Design review: a minibinder against a Bacteroidota GNAT acetyltransferase

The target was an acetyltransferase (GNAT) domain-containing protein from Bacteroidota, and the sequence used may be just one domain of it.

Target sequence: MILLEEYSEAYLAKSWEWLNDTQIKSLTNTTDFTKAEQQKWFLNLAKKVDYKIWGVSFDGVPIGVFGIKNIDLLCKEGEYWGYIGEKEYWGKGLGEIIINEVLHIATFTLGLDCVYLKVLESNKVARNLYKKCHFKEIRQDNGIITMVKGLQ

The starting design, a 91-residue minibinder: MIVITEALRRRIAREIVRRFPLRFLLELYKDVGVKLRARVKDEDGDEYVVRITGVTEEDDDDDNFRVRFRLRNVRTGESREVELEISDDDE

Predicted complex (target, then binder):
């Protein structure tokens, strides 16, 4: 069972491991960061008004981090992002379930009208997943594709 | 009443195509509808939210679109509907 949970210190610790994995770092276009930078970012999460983040578990096992950033309530839009960090959980259809849960929150809790995302052109698995979830590719800049989806 | 100067028209057109490339604008509008928005500042620094409310191709020219908007001044709350032609010159 997929559950979106509060982003806790447990997820902070797991995300350090996940985002320092070479494959995950490459697929998510994650730049290098230090533990001190990560801790500072974590302590500032409560002050962010344009940012929502969740840890995601499957049957009680932390598997990833997902969120909506750059939330703009005047334009009623936000940027979806996230990753499944536990590779054993890849290829099991969980990404689609998680996206739909995040989009449900975007629609009914945040009141957004659309969501966009950025994905590496080379990340064909993620691009195909997003297309399956009805995101449309609308532009490419420097190997990064922007996709958009209208919410109901 | 919001006054649409030539400078504001150009700023609106440029921001729309920056966010929603012309080759996809009609198809994207059909899929996302009236939920496409952008932020634009005029020459005096006033900020507007621009919501697309209609898109049609200009004749048989795929490079020109007639786009309807609702502009809302963020500071005053005043709004106005307007129609502009957007073309390759605005990219």
């Amino acid at each position: 069972m997929i559950l979106l949970e509060e982003y806790s210190e447990a997820y902070l610790a797991k995300s350090w491991e996940w985002l320092n994995d070479t494959q995950i770092k490459s697929l998510t276009n994650t730049t290098d960061f230090t533990k001190a930078e990560q801790q500072k970012w974590f302590l500032n999460l409560a002050k962010k008004v344009d940012y929502k983040i969740w840890g995601v578990s499957f049957d009680g096992v932390p598997i990833g981090v997902f969120g909506i950033k750059n939330i703009d309530l005047l334009c009623k839009e936000g940027e979806y992002w996230g990753y499944i960090g536990e590779k054993e959980y890849w290829g099991k259809g969980l990404g689609e379930i998680i996206i739909n849960e995040v989009l449900h929150i975007a629609t009914f809790t945040l009141g957004l009208d659309c969501v966009y995302l950025k994905v590496l052109e080379s990340n064909k698995v993620a691009r195909n997943l997003y297309k399956k979830c009805h995101f449309k590719e609308i532009r490419q800049d420097n190997g990064i594709i922007t996709m958009v989806k209208g919410l109901q | 009443m919001i006054v649409i100067t030539e400078a504001l028209r150009r700023r609106i057109a440029r921001e729309i195509v920056r966010r929603f490339p012309l080759r996809f604008l009609l198809e994207l509008y059909k899929d996302v509808g009236v939920k496409l928005r952008a932020r634009v500042k005029d020459e005096d620094g006033d900020e507007y939210v621009v919501r697309i409310t209609g898109v049609t191709e200009e004749d048989d020219d795929d490079d020109n679109f007639r786009v309807r908007f609702r502009l809302r001044n963020v500071r005053t709350g005043e709004s106005r509907e307007v129609e502009l032609e957007i073309s390759d010159d605005d990219e």

The site covered target strands and loops in three patches. One ran from D72 through L74, C75 and K76 to E77, another held D113 and C114 near the chain's end, and the third comprised K136 to R139 with V148. The binder faced the first two with its first two strands, an adjoining loop and R19 of helix 1. It met the third mainly with helix 2 and the residues on either side.

Every structure and outcome here came from a computed model, and none was measured in a lab. Each mutant was built from the best design so far, called the incumbent, and compared with it.

Mutant 1. For predicted binding to the target, R18Y+A38M+R39I was very harmful. No reliable bound arrangement emerged. In the starting design, R39 on strand 1 formed a salt bridge with target D72 and lay against target L74, while A38 grazed target C75. R18 on helix 1 hydrogen-bonded through the backbone to target R139. Isoleucine cannot pair with an aspartate and methionine needs more room than alanine, so either may have contributed, but the three swaps could not be separated.

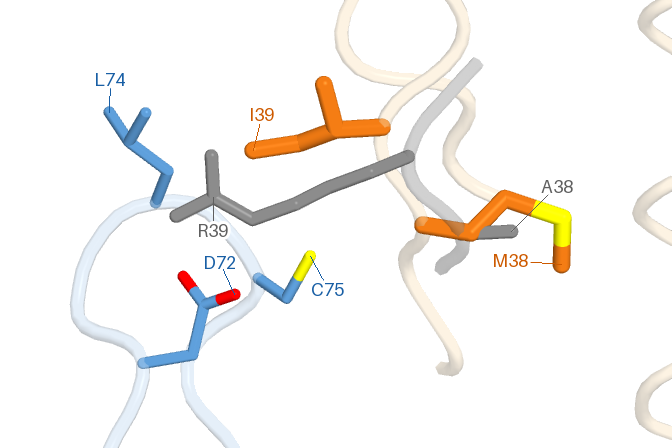
R39I and A38M near target D72, L74 and C75, with old side chains gray, new ones orange and target residues blue. Throughout, dashed lines are the polar contacts of just the one model drawn; only those that persist from model to model count as bonds in the text.

Mutant 2. My read on D31S was a probable loss in predicted affinity. Binder D31, in the loop after helix 2, had rested against target K136 and formed a salt bridge with it. The shorter, uncharged serine only brushed that lysine, and binder V49 also lost contact with target L74. The missing charge pair was the likeliest cause.

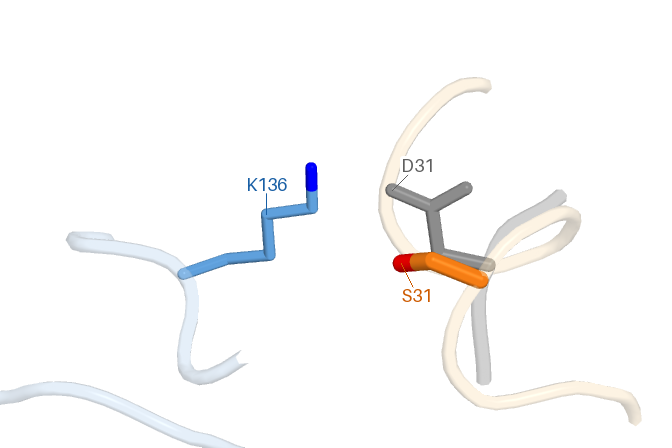
D31S beside target K136.

Mutant 3. With D31E+R37I+R39S, the binder's engagement with the target was expected to be severely impaired. The model could not place it with confidence. R37 on strand 1 had formed a salt bridge with target D113, hydrogen-bonded to the backbone of target C75, and leaned on C75 and K76, despite sharing the latter's charge. Glutamate kept the negative charge at position 31, whereas isoleucine and serine removed both arginines that reached target aspartates. That double loss seemed the more plausible explanation.

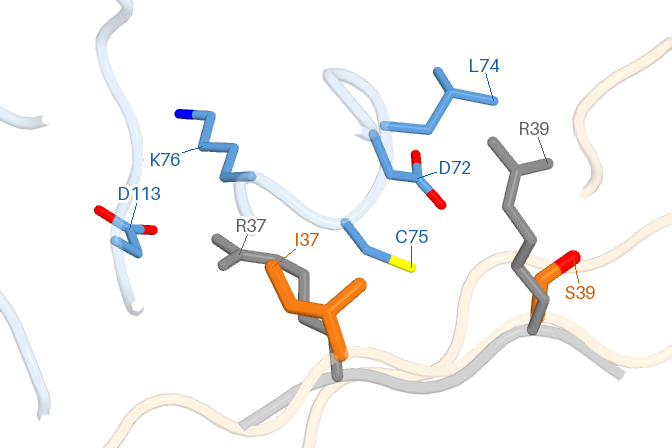
R37I and R39S, laid onto the earlier design's pose, with target D72, L74, C75, K76 and D113.

Mutant 4. The computed verdict on P21L+R37M+A38G was a large loss. The binder's position on the target became uncertain. Methionine retained much of R37's length but offered no charge for target D113. Loop residue P21 had lain against target R139, and replacing it with leucine may have loosened the turn into helix 2. Glycine at 38 could likewise have weakened strand 1. No swap could be blamed individually.

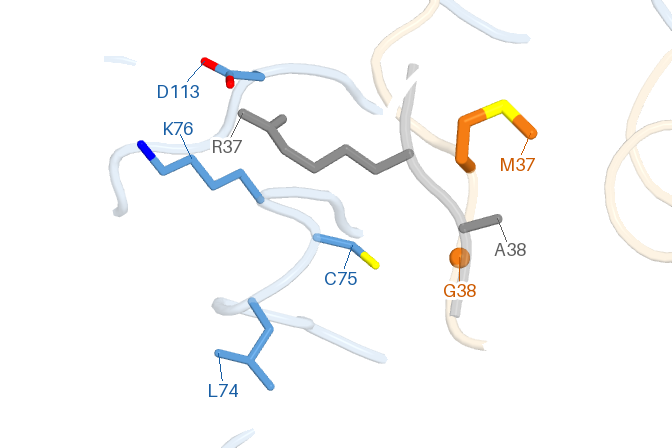
R37M and A38G, overlaid on the earlier design's pose, with target L74, C75, K76 and D113.

Mutant 5. Set against the incumbent, V49W was far inferior in predicted binding. V49 on strand 2 had made a hydrophobic contact with target L74, which binder V74 also touched. With tryptophan there, no dependable complex was found. Since this was a lone swap, it suggested that the space beside the target leucine suited a compact side chain and could not take a large ring.

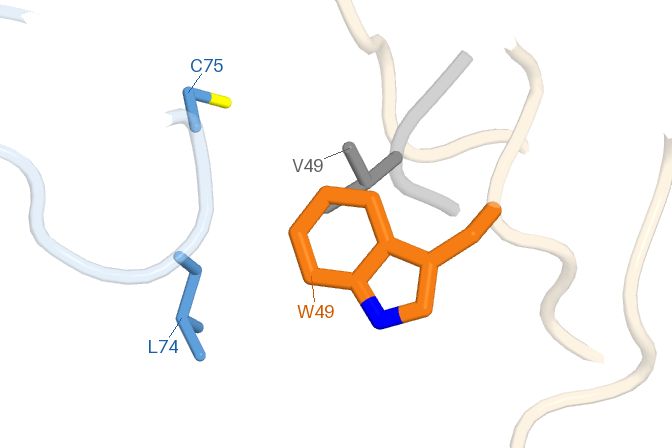
V49W next to target L74 and C75.

Mutant 6. R19K moved predicted binding upward. At this helix 1 position, lysine kept the salt bridge that arginine had made with target E77, and binder E27 gained a contact with target K136. The smaller charged tip may have fitted better, though the contacts did not establish why. R19K was carried forward in the new incumbent.

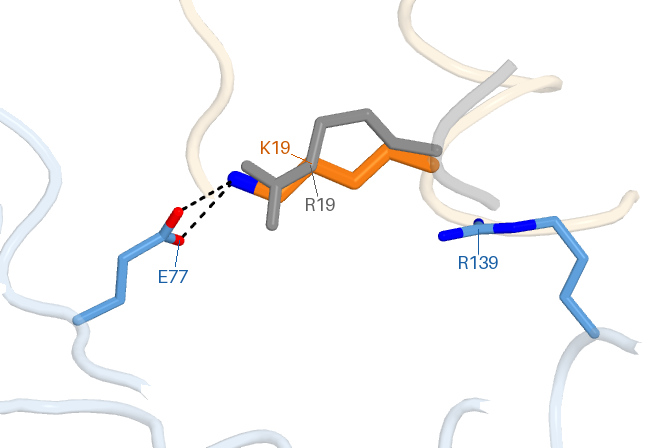
R19K with target E77 and R139.

Mutant 7. For modelled binding, E91A was inconsequential. The binder's last residue had no lasting contact with the target as either glutamate or alanine. Binder E27 lost its contact with target K136 at no evident cost, which argued against that contact explaining the benefit of R19K. The incumbent stayed.

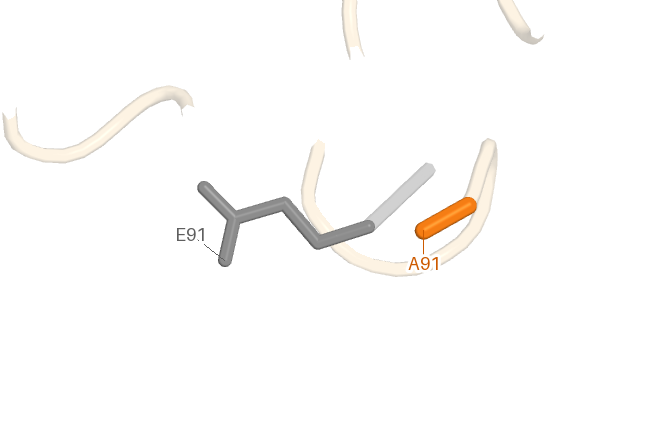
E91A, with no target residue near enough to draw.

Mutant 8. I read F24M+R37N+R39T as probably a large loss in predicted affinity. Methionine on helix 2 still lay against target I138, as phenylalanine had. N37 hydrogen-bonded to target D113 and the C75 backbone, and T39 touched target L74 and C75. Binder L36 gained a contact with target C114, while E27 left target K136. The interface therefore remained well populated, but the salt bridges to target D113 and D72 were both gone. Neutral polar groups appeared to be poor substitutes for those charges, although F24M may have played a part.

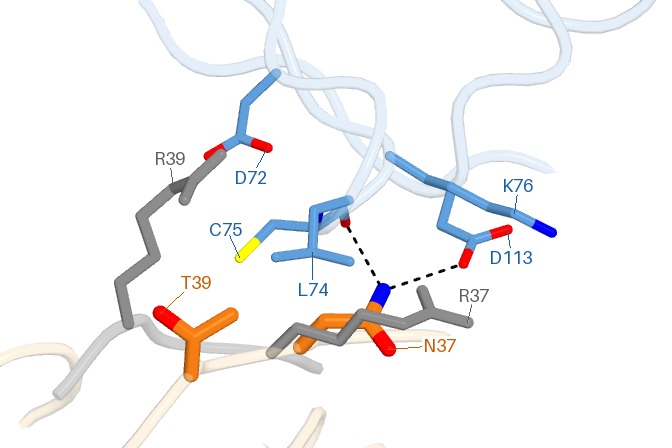
R37N and R39T among target D72, L74, C75, K76 and D113.

Mutant 9. On taking R37E+R39H+V49F, the binder was predicted to engage the target far less well. It had no well-defined docking position. Glutamate at 37 might have suited target K76, but it put a negative charge where arginine had paired with target D113. Histidine at 39 was a shorter and mostly neutral partner for target D72. Phenylalanine at 49 again brought a ring to the position facing target L74. Any of these could have been damaging.

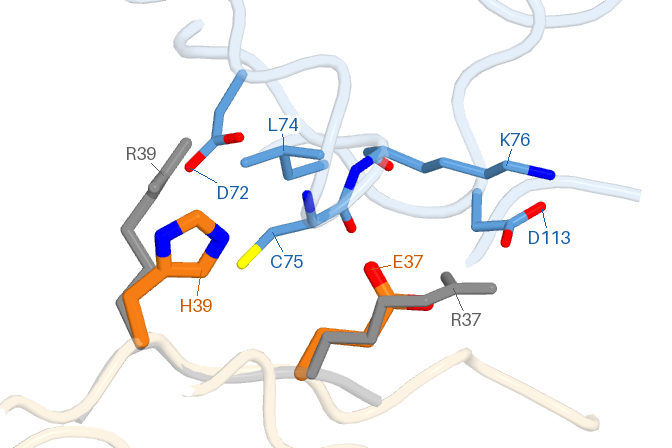
R37E and R39H, placed on the earlier design's pose, with target D72, L74, C75, K76 and D113.

Mutant 10. For R18E+A38I+R39I, the modelled verdict was a heavy loss. No trustworthy complex was obtained. The same positions had changed in mutant 1, and both mutants enlarged the alanine beside target C75 and removed the charge facing target D72. Those shared features were the natural suspects. R18's hydrogen bond to target R139 involved the backbone, so the effect of reversing its charge was harder to judge.

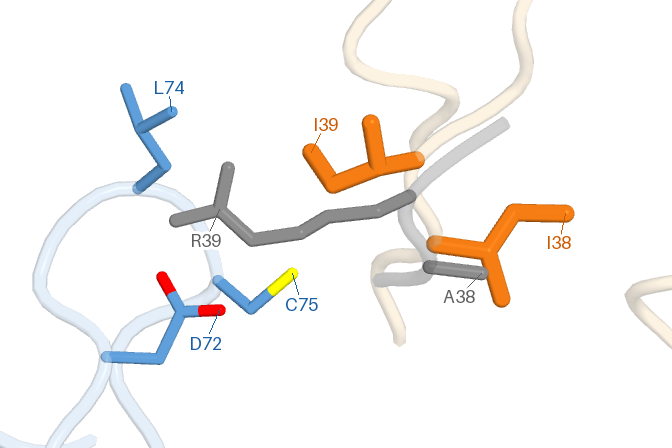
R39I and A38I beside target D72, L74 and C75.

Mutant 11. Compared with the incumbent, K19Y+K35P+R37M came out far inferior in computed binding. Its placement was unresolved. Tyrosine could not replace K19's salt bridge to target E77, nor methionine R37's to target D113. Loop residue K35 had touched D113 and hydrogen-bonded to the backbone of target L151, and proline has no hydrogen bond donor. Stripping three positive charges from a surface facing acidic residues probably accounted for much of the result.

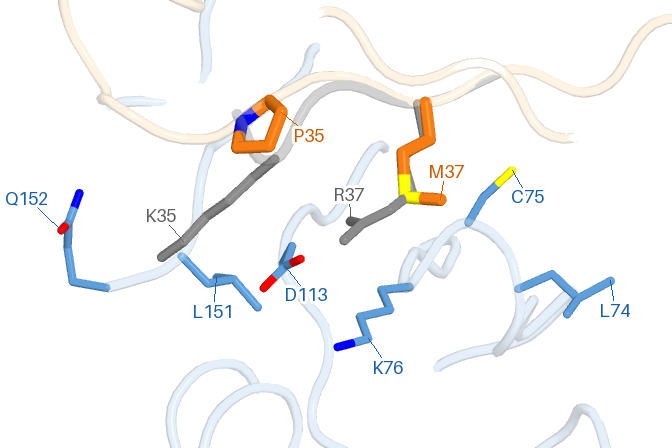
R37M and K35P, superposed on the earlier design's pose, with target L74, C75, K76, D113, L151 and Q152.

Mutant 12. With F24K+V32L+K35Q, the predicted direction of binding was sharply downward. K24 hydrogen-bonded to the backbone of target E137 but gave up the hydrophobic contact with target I138. In the loop, L32 only skimmed target G150, where valine had fitted against it. Q35 still touched target D113 but lacked lysine's charge and its hydrogen bond to target L151. Binder E27 also left target K136. One new hydrogen bond apparently could not repay these combined losses.

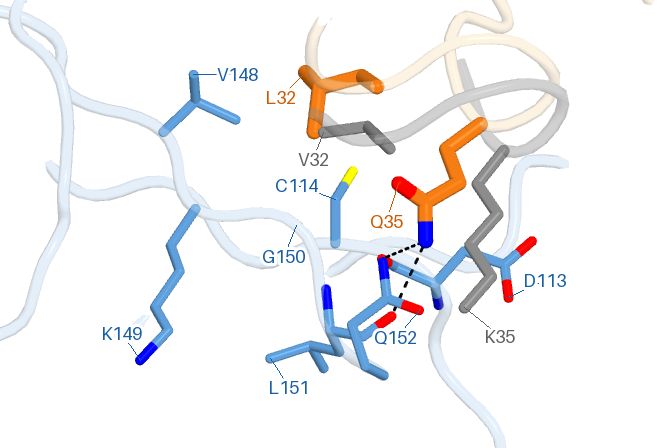
K35Q and V32L near target D113, C114 and V148 through Q152.

Mutant 13. For predicted binding, F24V+R39K+V40A was highly beneficial. Valine kept the contact with target I138 using a much smaller side chain. K39 preserved the salt bridge to target D72 and lay against target C75 instead of L74. Position 40 on strand 1 had no steady contact before or after. Elsewhere, binder L36 met target C114 and R37 recovered its starting hydrogen bond to the C75 backbone, while E27 left target K136.

Mutant 8 had shown similar contacts to C114 and C75 without the two salt bridges. Smaller side chains may thus have let the binder seat better, provided its charge pairs survived. No single swap could take the credit, and all three joined R19K in the new incumbent.

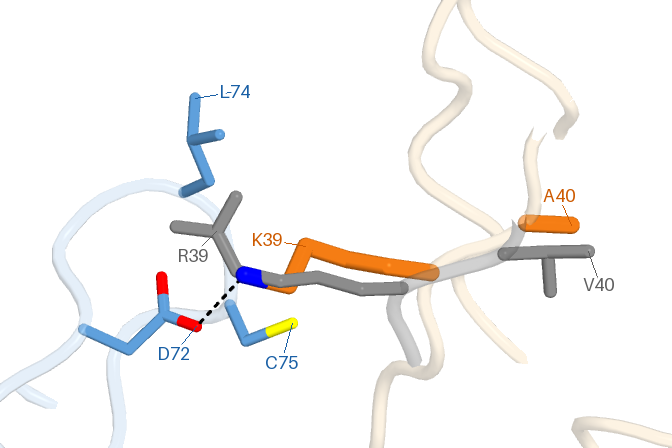
R39K and V40A with target D72, L74 and C75.

Mutant 14. My reading of E58V was probably no real difference in predicted affinity. Neither side chain at this loop position made a persistent contact with the target. Trading a charge for a hydrophobic group there offered no evident advantage, and the swap was not kept.

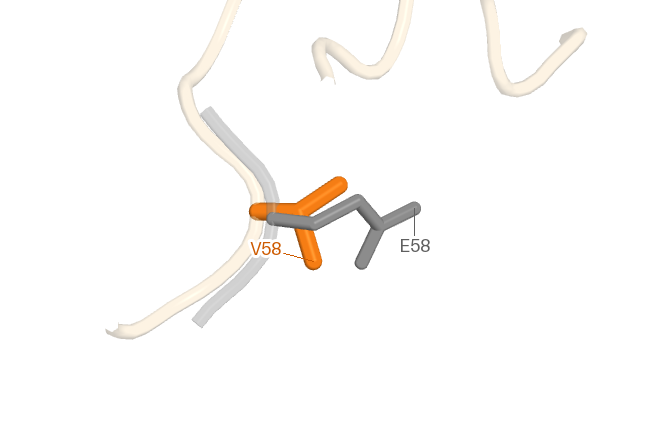
E58V, with no target residue within drawing range.

Mutant 15. If the binder took on K35P+D46N+D88E, its engagement was expected to be impaired. Proline still touched target D113, though without a positive charge. Position 46 on strand 2 and position 88 in the tail had no steady target contacts in either form. Binder P21 lost its contact with target I138, and L36 lost its contact with target C114. This hinted at a shift in seating, without showing which swap caused it.

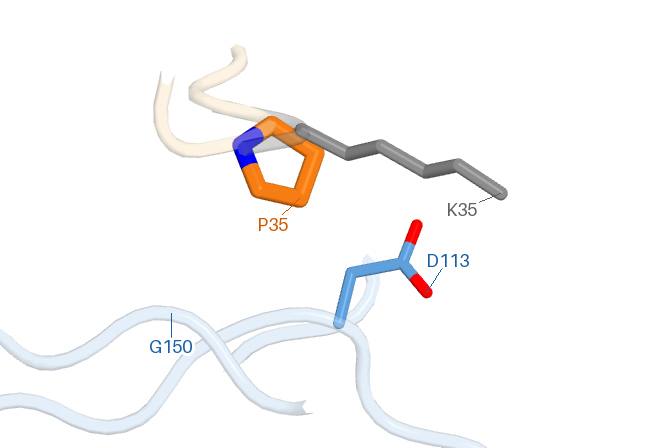
K35P beside target D113 and G150.

Mutant 16. K35P alone drew a computed verdict of a loss. The contact with target D113 persisted and no other contact changed, so the contact pattern gave little explanation. Lysine's charge may have helped near the aspartate even without a salt bridge, or proline may have constrained the loop leading into strand 1.

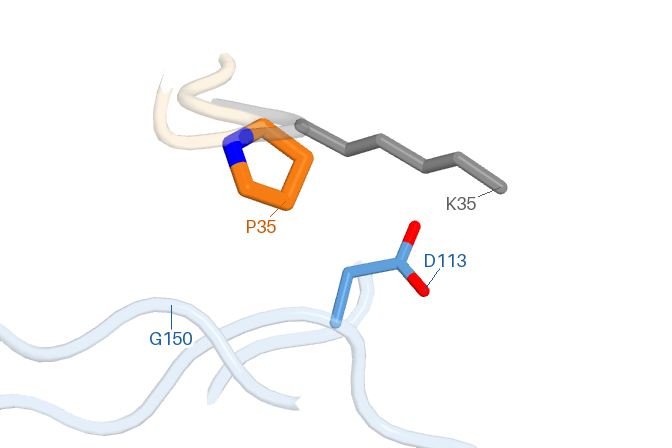
The lone K35P swap with target D113 and G150.

Mutant 17. Against the incumbent, D88E was inferior in predicted binding. The swap kept the charge and added only a methylene group, at a tail position with no stable target contact. Binder L36 lost its contact with target C114, but nothing showed how the swap would bring that about. Two of the swaps in mutant 15 had now proved unfavorable separately in the predictions.

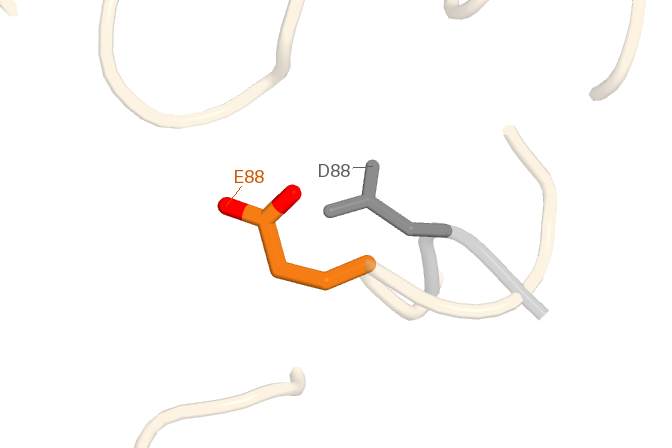
D88E, with no target residue close enough to show.

Mutant 18. K30E sent predicted binding downward. Neither residue at this helix 2 position held a contact with the target, yet the interface rearranged. Binder V32 gained a contact with target G150, and K35 a hydrogen bond to the target L151 backbone. In exchange, L36 left target C114, V49 left target L74, and R37 lost its hydrogen bond to target C75. The charge reversal may have shifted the binder toward the target's chain end at the expense of more useful contacts.

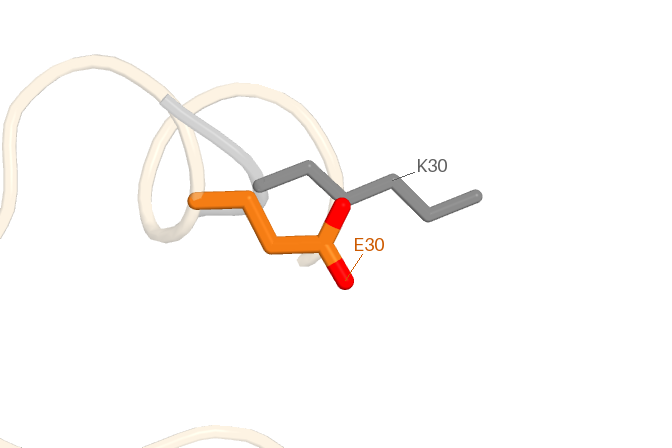
K30E, with no target residue nearby to draw.

The best design overall was mutant 13, carrying R19K+F24V+R39K+V40A. Its interface was modelled with confidence, and its predicted binding was far better than that of the starting design.

Final sequence: MIVITEALRRRIAREIVRKFPLRVLLELYKDVGVKLRAKAKDEDGDEYVVRITGVTEEDDDDDNFRVRFRLRNVRTGESREVELEISDDDE

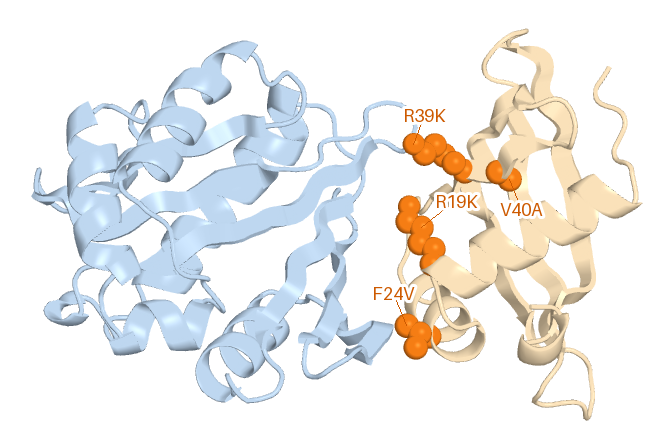
The whole final complex, with the target pale blue, the binder pale orange and side chains that differ from the start as orange spheres.

The predictions favored positive side chains facing the target's acids: lysine at binder position 19 for E77, arginine at 37 for D113 and lysine at 39 for D72, with K35 also beside D113. Every mutant that removed the charge at 37 or 39 fared far worse, though always alongside other swaps. Aspartate at 31 was preferred to serine early on, but its salt bridge to target K136 was not among the final contacts.

Around those charges, the predictions favored modest hydrophobic contacts. Binder V49 and V74 met target L74, L36 met target C114, and L28 lay along target K136. Binder V24, F20 and P21 gathered around target I138, beside backbone hydrogen bonds from V17 and R18 to target R139.

The swaps to avoid, on these predictions, were a large ring at 49, proline at 35, and neutral or acidic residues at 37 and 39. Enlarging A38 and placing a charge at 24 were suspect, though tested only in combinations. Positions 58 and 91 tolerated the swaps tried, but K30E and D88E showed that a position with no target contact could still lower predicted binding.